# A nanobody against the amidase domain of PGRP-LE

A site built largely from loops poses a double chemical problem. Its exposed backbone groups are already hydrogen-bonded to water, so a binder that covers them must supply new partners, while also fitting around the aromatic, aliphatic and charged side chains between them. Here such a site lies on the N-acetylmuramoyl-L-alanine amidase domain of peptidoglycan-recognition protein LE (PGRP-LE) from Drosophila melanogaster, and the binder is a nanobody of 124 residues.

Target sequence: PVKYVVILHTATESSEKRAINVRLIRDMQCFHIESRGWNDIAYNFLVGCDGNIYEGRGWKTVGAHTLGYNRISLGISFIGCFMKELPTADALNMCRNLLARGVEDGHISTDYRLICHCQCNSTESPG

Starting nanobody: DVQLVESGGGLVQPGGSLRLSCAASGRPLSRYNNGWFRQAPGKEREFIGAIVFIGGGTYYAVSEKGRFTISRDNSKNTLYLQMNSLRPEDTAVYYCAAQNPFPADENADYWDYWGQGTLVTVSS

Here is the predicted structure of the unmutated complex.
């Protein structure tokens, strides 16, 4: 089980519509694989403002989201740019449910710690 | 974009020390993860360690045994690799590299900006 959960955001637009979130994820995956030459989308899971969980690399495959934490963490990225505002209540609630499921199924340590990129990146603002 | 130039390589005796420098221009190193890699003849590039954008600390490869220290001087926009207790198997071309903070990984394929490399030869 991983000891850390890293909360990120994709820094893309956000949407409450499943169809748009699916397209955004496909675009990101294509960019990561085809343009960057990576193995897969970088995140373990993504959470949309539509309240859905989207599987990236999943529970058992090491992510490529945060240097120094990839092997010891689960990377969960909210779809959107949330430097100044929170994801929707549905997205936040679904993220909590995902974490609870991860702990129950033994993927996440019961005493895991959360790391939030938004707090660590105070210079990231729209131009 | 950031441009990177390594210096400080050369011939050193086993047990010796060497300090490599990586001068950056174009953009501040502090906006990236900053790492060192090496490539011995006939081998793939090997991650040594990095200064991580989040938190600013250092992260070393699991195989690293504490002989190397990475530091950065932001006022000079320069990354350093201090190598101590050098051994013949440390002979390699050493590269500095930078990558955007997210998404990121130690695998060399995830690093966007590279120097040209500096040769370190450890031989008696």
């Amino acid at each position: 089980p991983v000891k850390y959960v890293v909360i990120l955001h994709t820094a893309t637009e956000s949407s409450e519509k499943r169809a748009i979130n699916v397209r955004l994820i496909r675009d990101m995956q294509c960019f990561h694989i085809e343009s960057r030459g990576w193995n897969d989308i970088a995140y373990n899971f993504l959470v949309g403002c539509d309240g859905n969980i989207y599987e990236g690399r999943g529970w058992k495959t090491v992510g490529a989201h945060t240097l120094g934490y990839n092997r010891i963490s689960l990377g969960i990225s909210f779809i959107g740019c949330f430097m100044k505002e929170l994801p929707t209540a549905d997205a936040l609630n679904m993220c909590r449910n995902l974490l609870a499921r991860g702990v129950e199924d033994g993927h996440i340590s019961t005493d895991y710690r959360l790391i939030c990129h938004c707090q660590c990146n105070s210079t990231e603002s729209p131009g | 974009d950031v441009q990177l130039v390594e210096s400080g390589g050369g011939l050193v005796q086993p047990g010796g020390s060497l300090r490599l420098s990586c001068a950056a221009s174009g953009r501040p190193l502090s906006r990236y993860n900053n790492g060192w890699f090496r490539q011995a003849p006939g081998k793939e590039r090997e991650f040594i360690g990095a200064i991580v954008f989040i938190g600013g600390g250092t992260y070393y490869a699991v195989s690293e045994k504490g002989r190397f220290t990475i530091s950065r001087d932001n006022s000079k926009n320069t990354l350093y690799l201090q190598m101590n207790s050098l051994r013949p198997e440390d002979t390699a071309v050493y590269y500095c590299a930078a990558q955007n903070p997210f998404p990121a990984d130690e695998n060399a394929d995830y690093w966007d900006y590279w120097g040209q490399g500096t040769l370190v030869t450890v031989s008696s």

All structures and binding outcomes here come from prediction, not from experiment. Residues are numbered sequentially along each chain, without an antibody numbering scheme. In each round a script makes changes to the best design so far, called the parent.

At the start, the binder's third complementarity-determining loop, CDR3, lies against target residues Ala64 to Thr66 and reaches target Trp38 and Arg36. Binder Asn33, Val52, Tyr59 and Trp111, drawn from all three loops, gather around target Leu67.

## CDR3 between target His117 and Trp38

Round 1 makes N100E and F102L in CDR3, and the predicted verdict on binding is no real change. In the parent, binder Asn100 has no steady partner and Phe102 rests against target His117. The variant cannot be placed on the target with confidence, so the tie does not show that leucine reproduces the ring's contact.

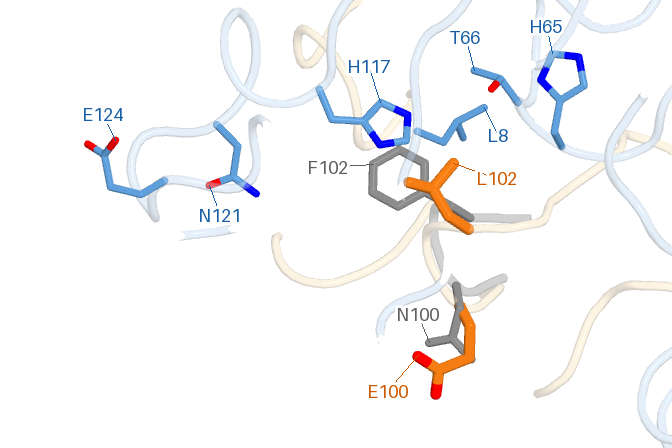
F102L and N100E near target His65, His117 and Glu124, with old side chains in gray, new ones in orange and target residues in blue. Only one of the repeated predictions is pictured each time, with dashes for its possible hydrogen bonds; some don't hold up in repeat predictions, and the text doesn't count them.

In round 2, the model says P103M weakens the interface. Binder Pro103 lies against target Trp38 and Ala42, whereas the methionine variant has no reliable placement. Proline offers a compact nonpolar surface and restrains the backbone, and a long, flexible side chain probably gives up both advantages.

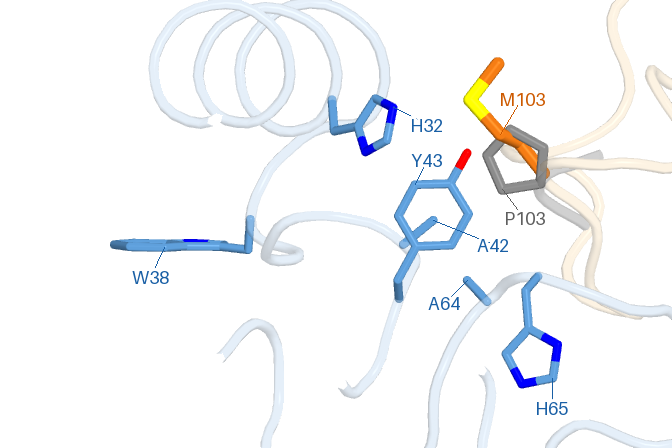
P103M beside target Trp38, Ala42 and Tyr43.

If you make N100S, F102S and Y110F, as round 3 does, predicted binding goes up sharply. Binder Ser102 keeps the contact with target His117 and adds a hydrogen bond to the backbone of His65, while Ser100, like the asparagine, has no steady partner. Binder Phe110 still covers target Trp38 and Ala64 but lacks the tyrosine's hydrogen bond to Arg57. Elsewhere, binder Phe53 now meets target His117, and binder Ala104 meets target Leu67.

A small hydroxyl side chain at 102 plausibly lets the loop seat more closely, although this round cannot divide the credit. All three changes pass into the new parent.

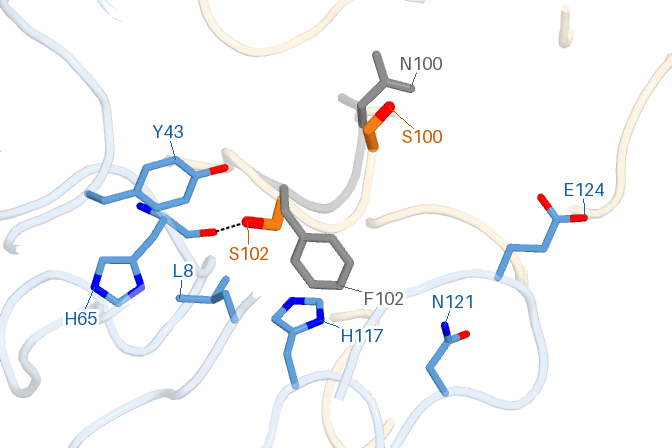
F102S and N100S near target Tyr43, His65 and His117.

Round 4 sets F53W, S102F and F110Y against this parent, and modelled binding is far weaker. No trustworthy pose remains to compare with the parent's contacts at target His117, Trp38 and Ala64. A phenylalanine side chain at 102 cannot make serine's bond to target His65, which is a reasonable suspect, but the other two changes may contribute.

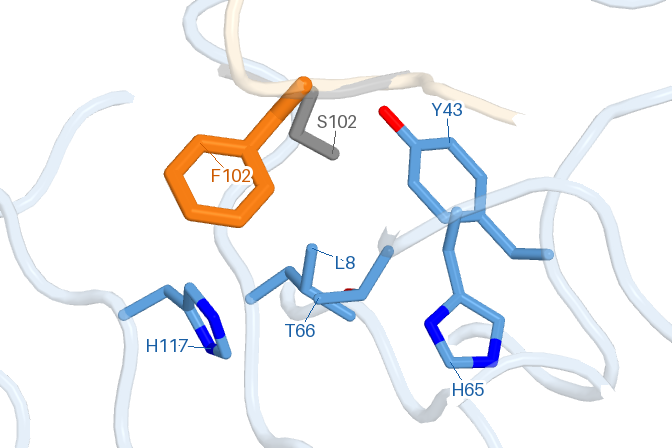
S102F among target Leu8, His65 and His117.

## The target loop from Ala64 to Asn70

For S102Y and A104Y, in round 5, the computed verdict is much worse binding. In the parent, the backbone of binder Ala104 hydrogen-bonds to the backbone of target Ala64, His65 and Thr66, and also to Asn70. Such pairing needs the chains close together, and phenolic rings at 102 and 104 may hold them apart. The variant's position is too uncertain to confirm this.

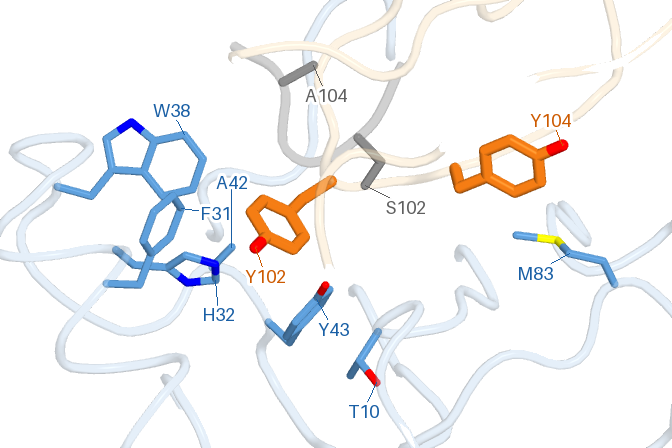
S102Y and A104Y with target Phe31, His32, Trp38 and Tyr43.

Round 6 brings N33S, F53Y and D105L, which the model says greatly weaken the interface. The parent's residues touch target Leu67, His117 and Asn70, respectively, and the variant finds no convincing fit. Leucine cannot replace aspartate's side-chain hydrogen bond to Asn70, and serine may fall short of Leu67, but neither explanation is tested alone.

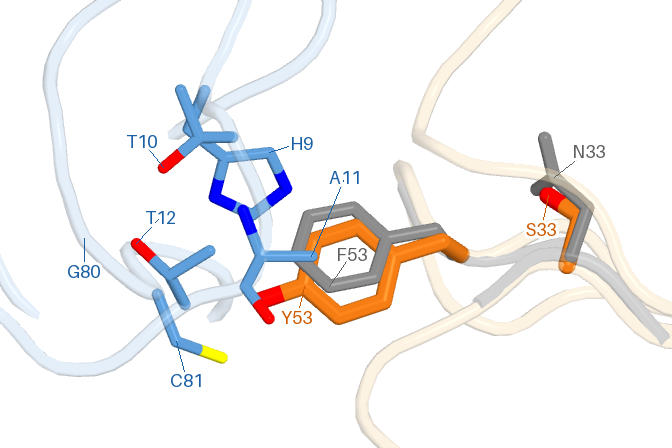
F53Y and N33S, with the old binder laid onto the new pose, near target His9, Thr10 and Cys81.

Make A104S and F110Y, as in round 7, and expected binding goes down. Binder Ser104 preserves the backbone pairing and adds hydrogen bonding to the backbone of target Leu67, while binder Tyr110 regains target Arg57. Binder Arg27 and Arg31 form salt bridges with target Glu124, although Phe53 leaves target His117. The contacts do not readily explain the decline; perhaps the new polar bonds fail to repay the cost of displacing water.

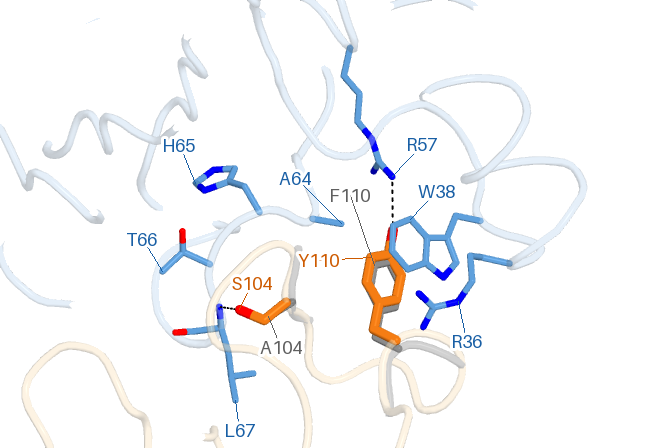
A104S and F110Y with target Trp38, Arg57, Ala64 and Leu67.

## The side chains facing target His117, Leu67 and Trp38

Round 8 compares F53A with the parent, and predicted binding is about equivalent. Removing this CDR2 ring removes its contact with target His117, and a few other contacts lapse, including that of binder Val52 with target Leu67. Meanwhile binder Ile54 settles against target Cys118, Gln119 and Ser122. The ring appears dispensable, possibly because its neighbour compensates. The parent stays as it is.

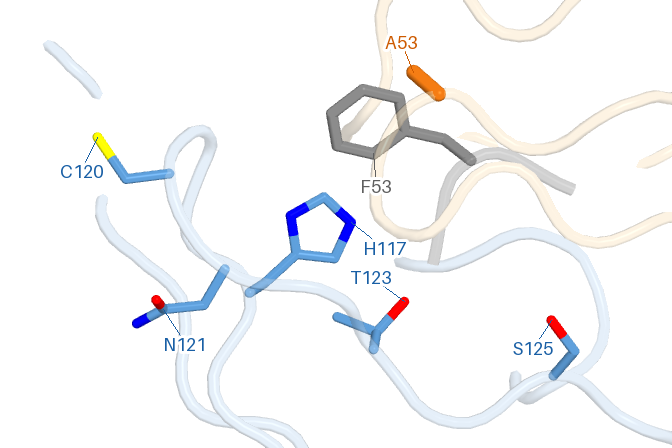
F53A near target His117, Cys120 and Asn121.

The modelled verdict on F53W with F110Y, in round 9, is that binding holds steady. Binder Trp53 still touches target His117 and extends to Glu124 and Ser125, hydrogen-bonding to both. Binder Tyr110 bonds to target Arg57, but the backbone of binder Asp109 lets go of target Arg36 and Trp38. Gains and losses may cancel, and neither change is kept. Since this pair is tolerated, S102F becomes the likely cause of the fall in round 4.

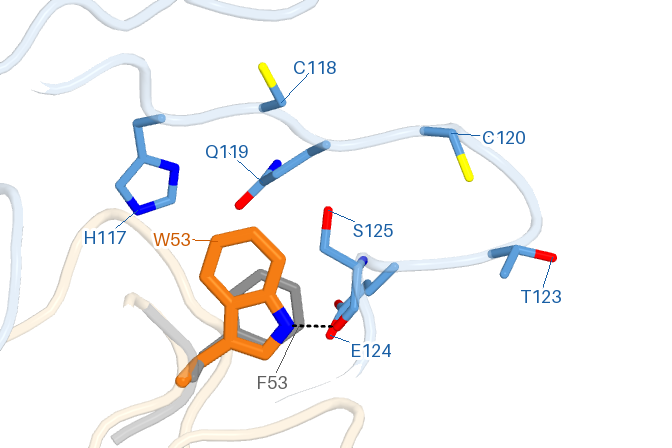
F53W beside target His117, Glu124 and Ser125.

Round 10 makes F110Y alone, and the model says it weakens the interface. Tyrosine covers target Trp38 and Ala64 as phenylalanine does, but here makes no bond to Arg57. Binder Val52 and Tyr59 lose target Leu67, and binder Asp109 loses target Arg36, while framework residues Arg72 and Asn74 reach target Ser125. The added hydroxyl may nudge the whole binder into a poorer fit.

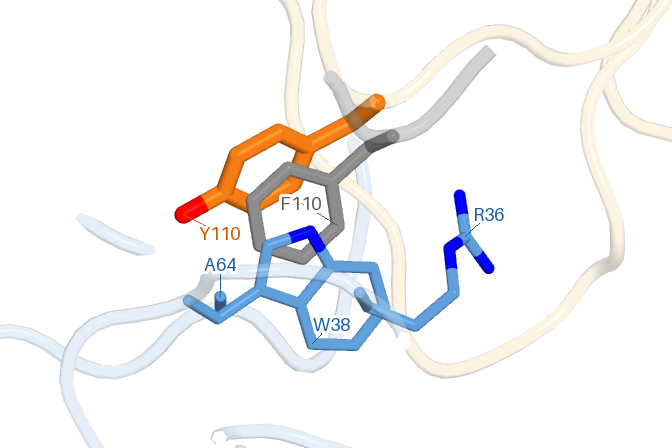
F110Y with target Arg36, Trp38 and Ala64.

If you pair V52T with F110Y, as in round 11, predicted binding stays about where it is. Threonine, branched like valine, keeps the contact with target Leu67. Binder Tyr110 adds the bond to target Arg57, and binder Asp109 again loses target Arg36. The cost of tyrosine thus seems to depend on its company. The Arg57 bond cannot be the whole explanation, since it also forms in round 7. The parent is retained.

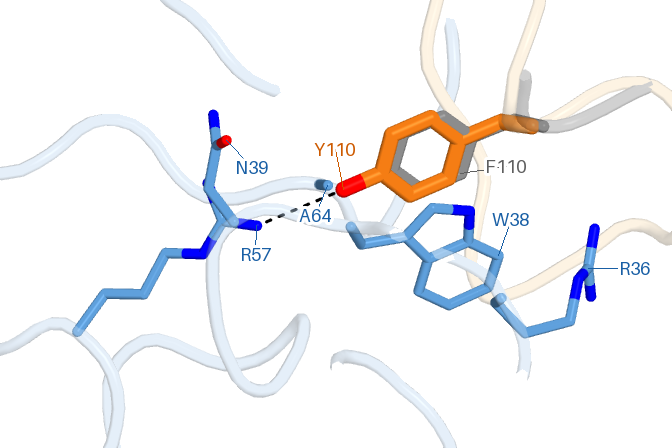
F110Y with target Trp38, Asn39 and Arg57.

## Backbone shape in CDR3 and CDR2

Against the parent, P103L with F110D in round 12 is computed to bind far more weakly. Binder Pro103 and Phe110 both lean on target Trp38, and their replacements yield no dependable pose. Aspartate puts a charge where an aromatic ring covered nonpolar surface, and leucine releases proline's restraint. Either could be costly, and the latter would agree with round 2.

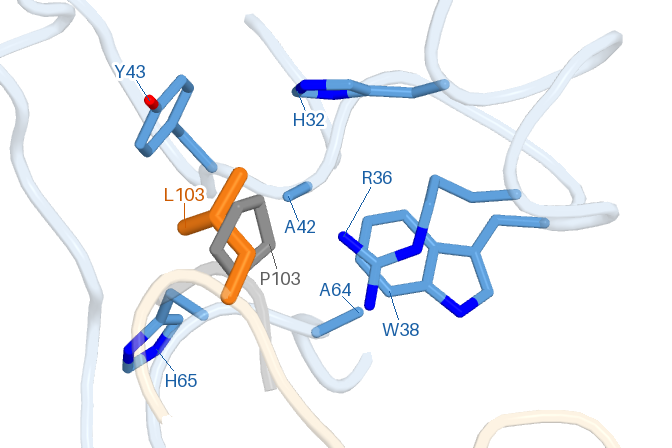
P103L near target His32, Trp38 and Ala42.

Round 13 makes P101W, and the predicted verdict is a large loss of binding. Binder Pro101 only grazes target His65 and His117, yet the tryptophan variant cannot be confidently docked. The proline may matter for the shape it gives CDR3, or there may be no room for an indole. A light contact does not guarantee space for a bigger residue.

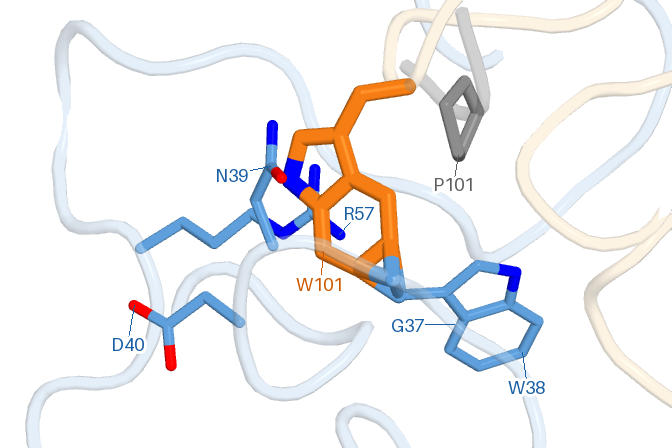
P101W, with the old binder laid onto the new pose, near target Trp38, Asn39 and Arg57.

In round 14, the model says T58P strengthens the interface. Neither threonine nor proline at this CDR2 position makes lasting contact with the target, so contacts do not explain the gain. Proline might steady the backbone next to binder Tyr59, which faces target Leu67 and Gly68. The change joins the parent.

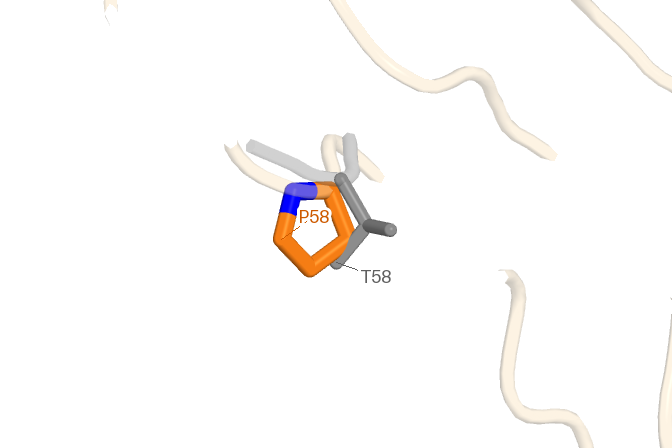
T58P in the binder, with no target residue close enough to be drawn.

## Around target His65 and Tyr69

Make S102L and F110Y in this new parent, as round 15 does, and expected binding drops steeply. The variant has no credible pose. Leucine lacks the hydroxyl through which binder Ser102 bonds to the backbone of target His65, and it needs more room. Tyr110 may share the blame, though its milder effect in round 10 points toward position 102.

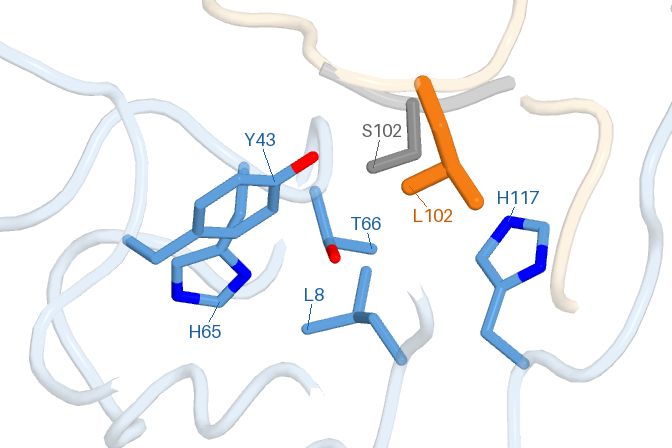
S102L among target Tyr43, His65 and His117.

Round 16 weighs S100K and A104S against the parent, and modelled binding is far weaker. Binder Ser100 has no regular partner, while Ala104 sits against target Thr66 and Leu67; where their replacements lie is uncertain. Serine at 104 still allowed a defined complex in round 7, so the long, charged lysine, or the combination, may be what disturbs the loop.

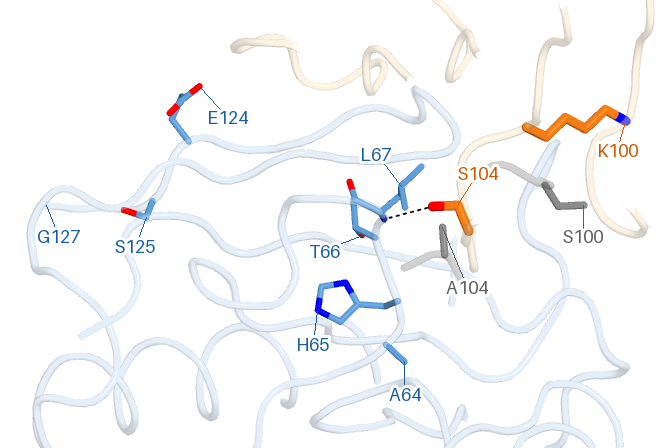
A104S and S100K with target Thr66, Leu67 and Glu124.

For F53H with G55D, in round 17, the computed verdict is slightly improved binding. Binder His53 merely brushes target His117 and Gln119, where phenylalanine pressed against His117. Binder Asp55 accepts a hydrogen bond from target Tyr69, whereas glycine had no steady contact, and binder Ile54 gains target Ile115. A carboxylate suits a phenolic hydroxyl and may account for the small gain, but the changes are not separated. Both are carried forward.

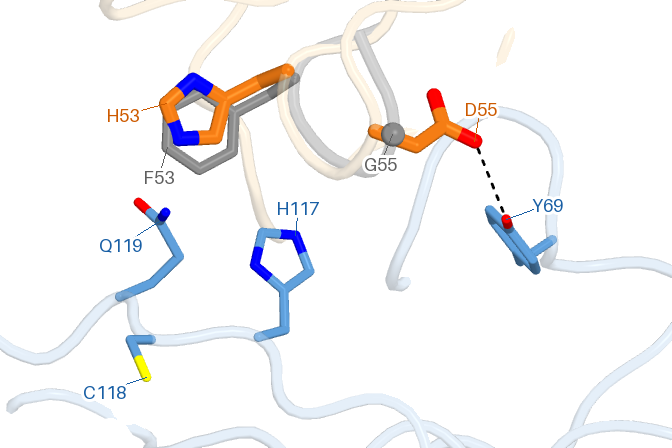
F53H and G55D near target Tyr69, His117 and Gln119.

Round 18 makes D55G, S102L and F110Y, which the model says severely weaken the interface. The changes remove the side chains that bond to target Tyr69 and His65 and alter the ring on Trp38, and no reliable arrangement emerges. The result echoes round 15, so it says little about Asp55 itself. None of the changes is kept.

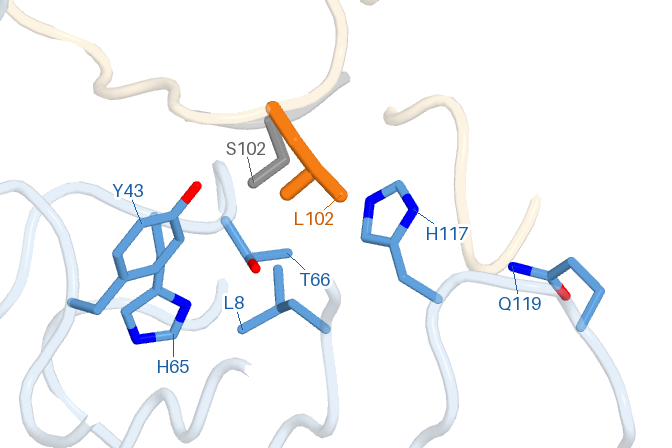
S102L with target His65, Thr66, His117 and Gln119.

## The interface as a whole

The best design is that of round 17, carrying F53H, G55D, T58P, N100S, F102S and Y110F. It is predicted to bind far better than the starting nanobody, although confidence in its modelled interface is only moderate.

Final nanobody: DVQLVESGGGLVQPGGSLRLSCAASGRPLSRYNNGWFRQAPGKEREFIGAIVHIDGGPYYAVSEKGRFTISRDNSKNTLYLQMNSLRPEDTAVYYCAAQSPSPADENADFWDYWGQGTLVTVSS

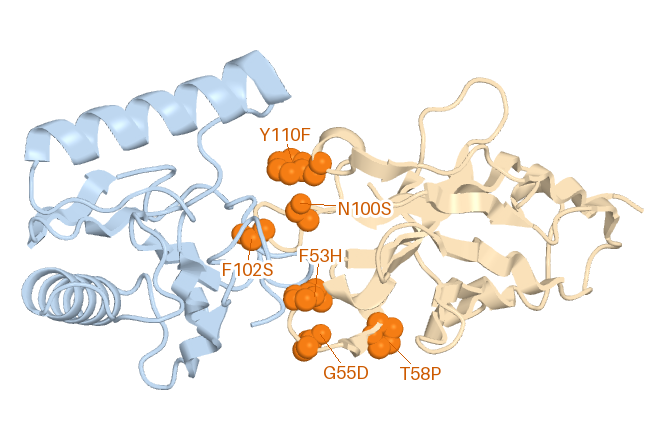
The whole final complex, with the target in pale blue, the binder in pale orange and side chains that differ from the start as orange spheres.

The predictions favor a compact CDR3 laid closely along the target's backbone. Binder Ala104 pairs with target Ala64 to Thr66, Ser102 bonds to the backbone of target His65, and Asp105 bonds to target Asn70. Packing flanks this polar centre: binder Pro103 and Phe110 cover target Trp38, while binder Asn33, Val52, Tyr59 and Trp111 surround target Leu67. Binder Asp112 supplies a negative charge for target Arg36.

In the binder's CDR2, the predictions favor proline at 58, with nonpolar Ile54 against target Ile115 and His117 and, more tentatively, aspartate at 55 for target Tyr69. Position 53 accepts a range of sizes.

What the predictions disfavor is bulk in the binder's 101 to 104 segment, including larger replacements for either proline. Lysine at 100, leucine at 105 and aspartate at 110 are also suspect, though each appears only alongside other changes. At 110, phenylalanine is a safer choice than tyrosine: on this target, an extra hydrogen bond is expected to help only if the close fit around it survives.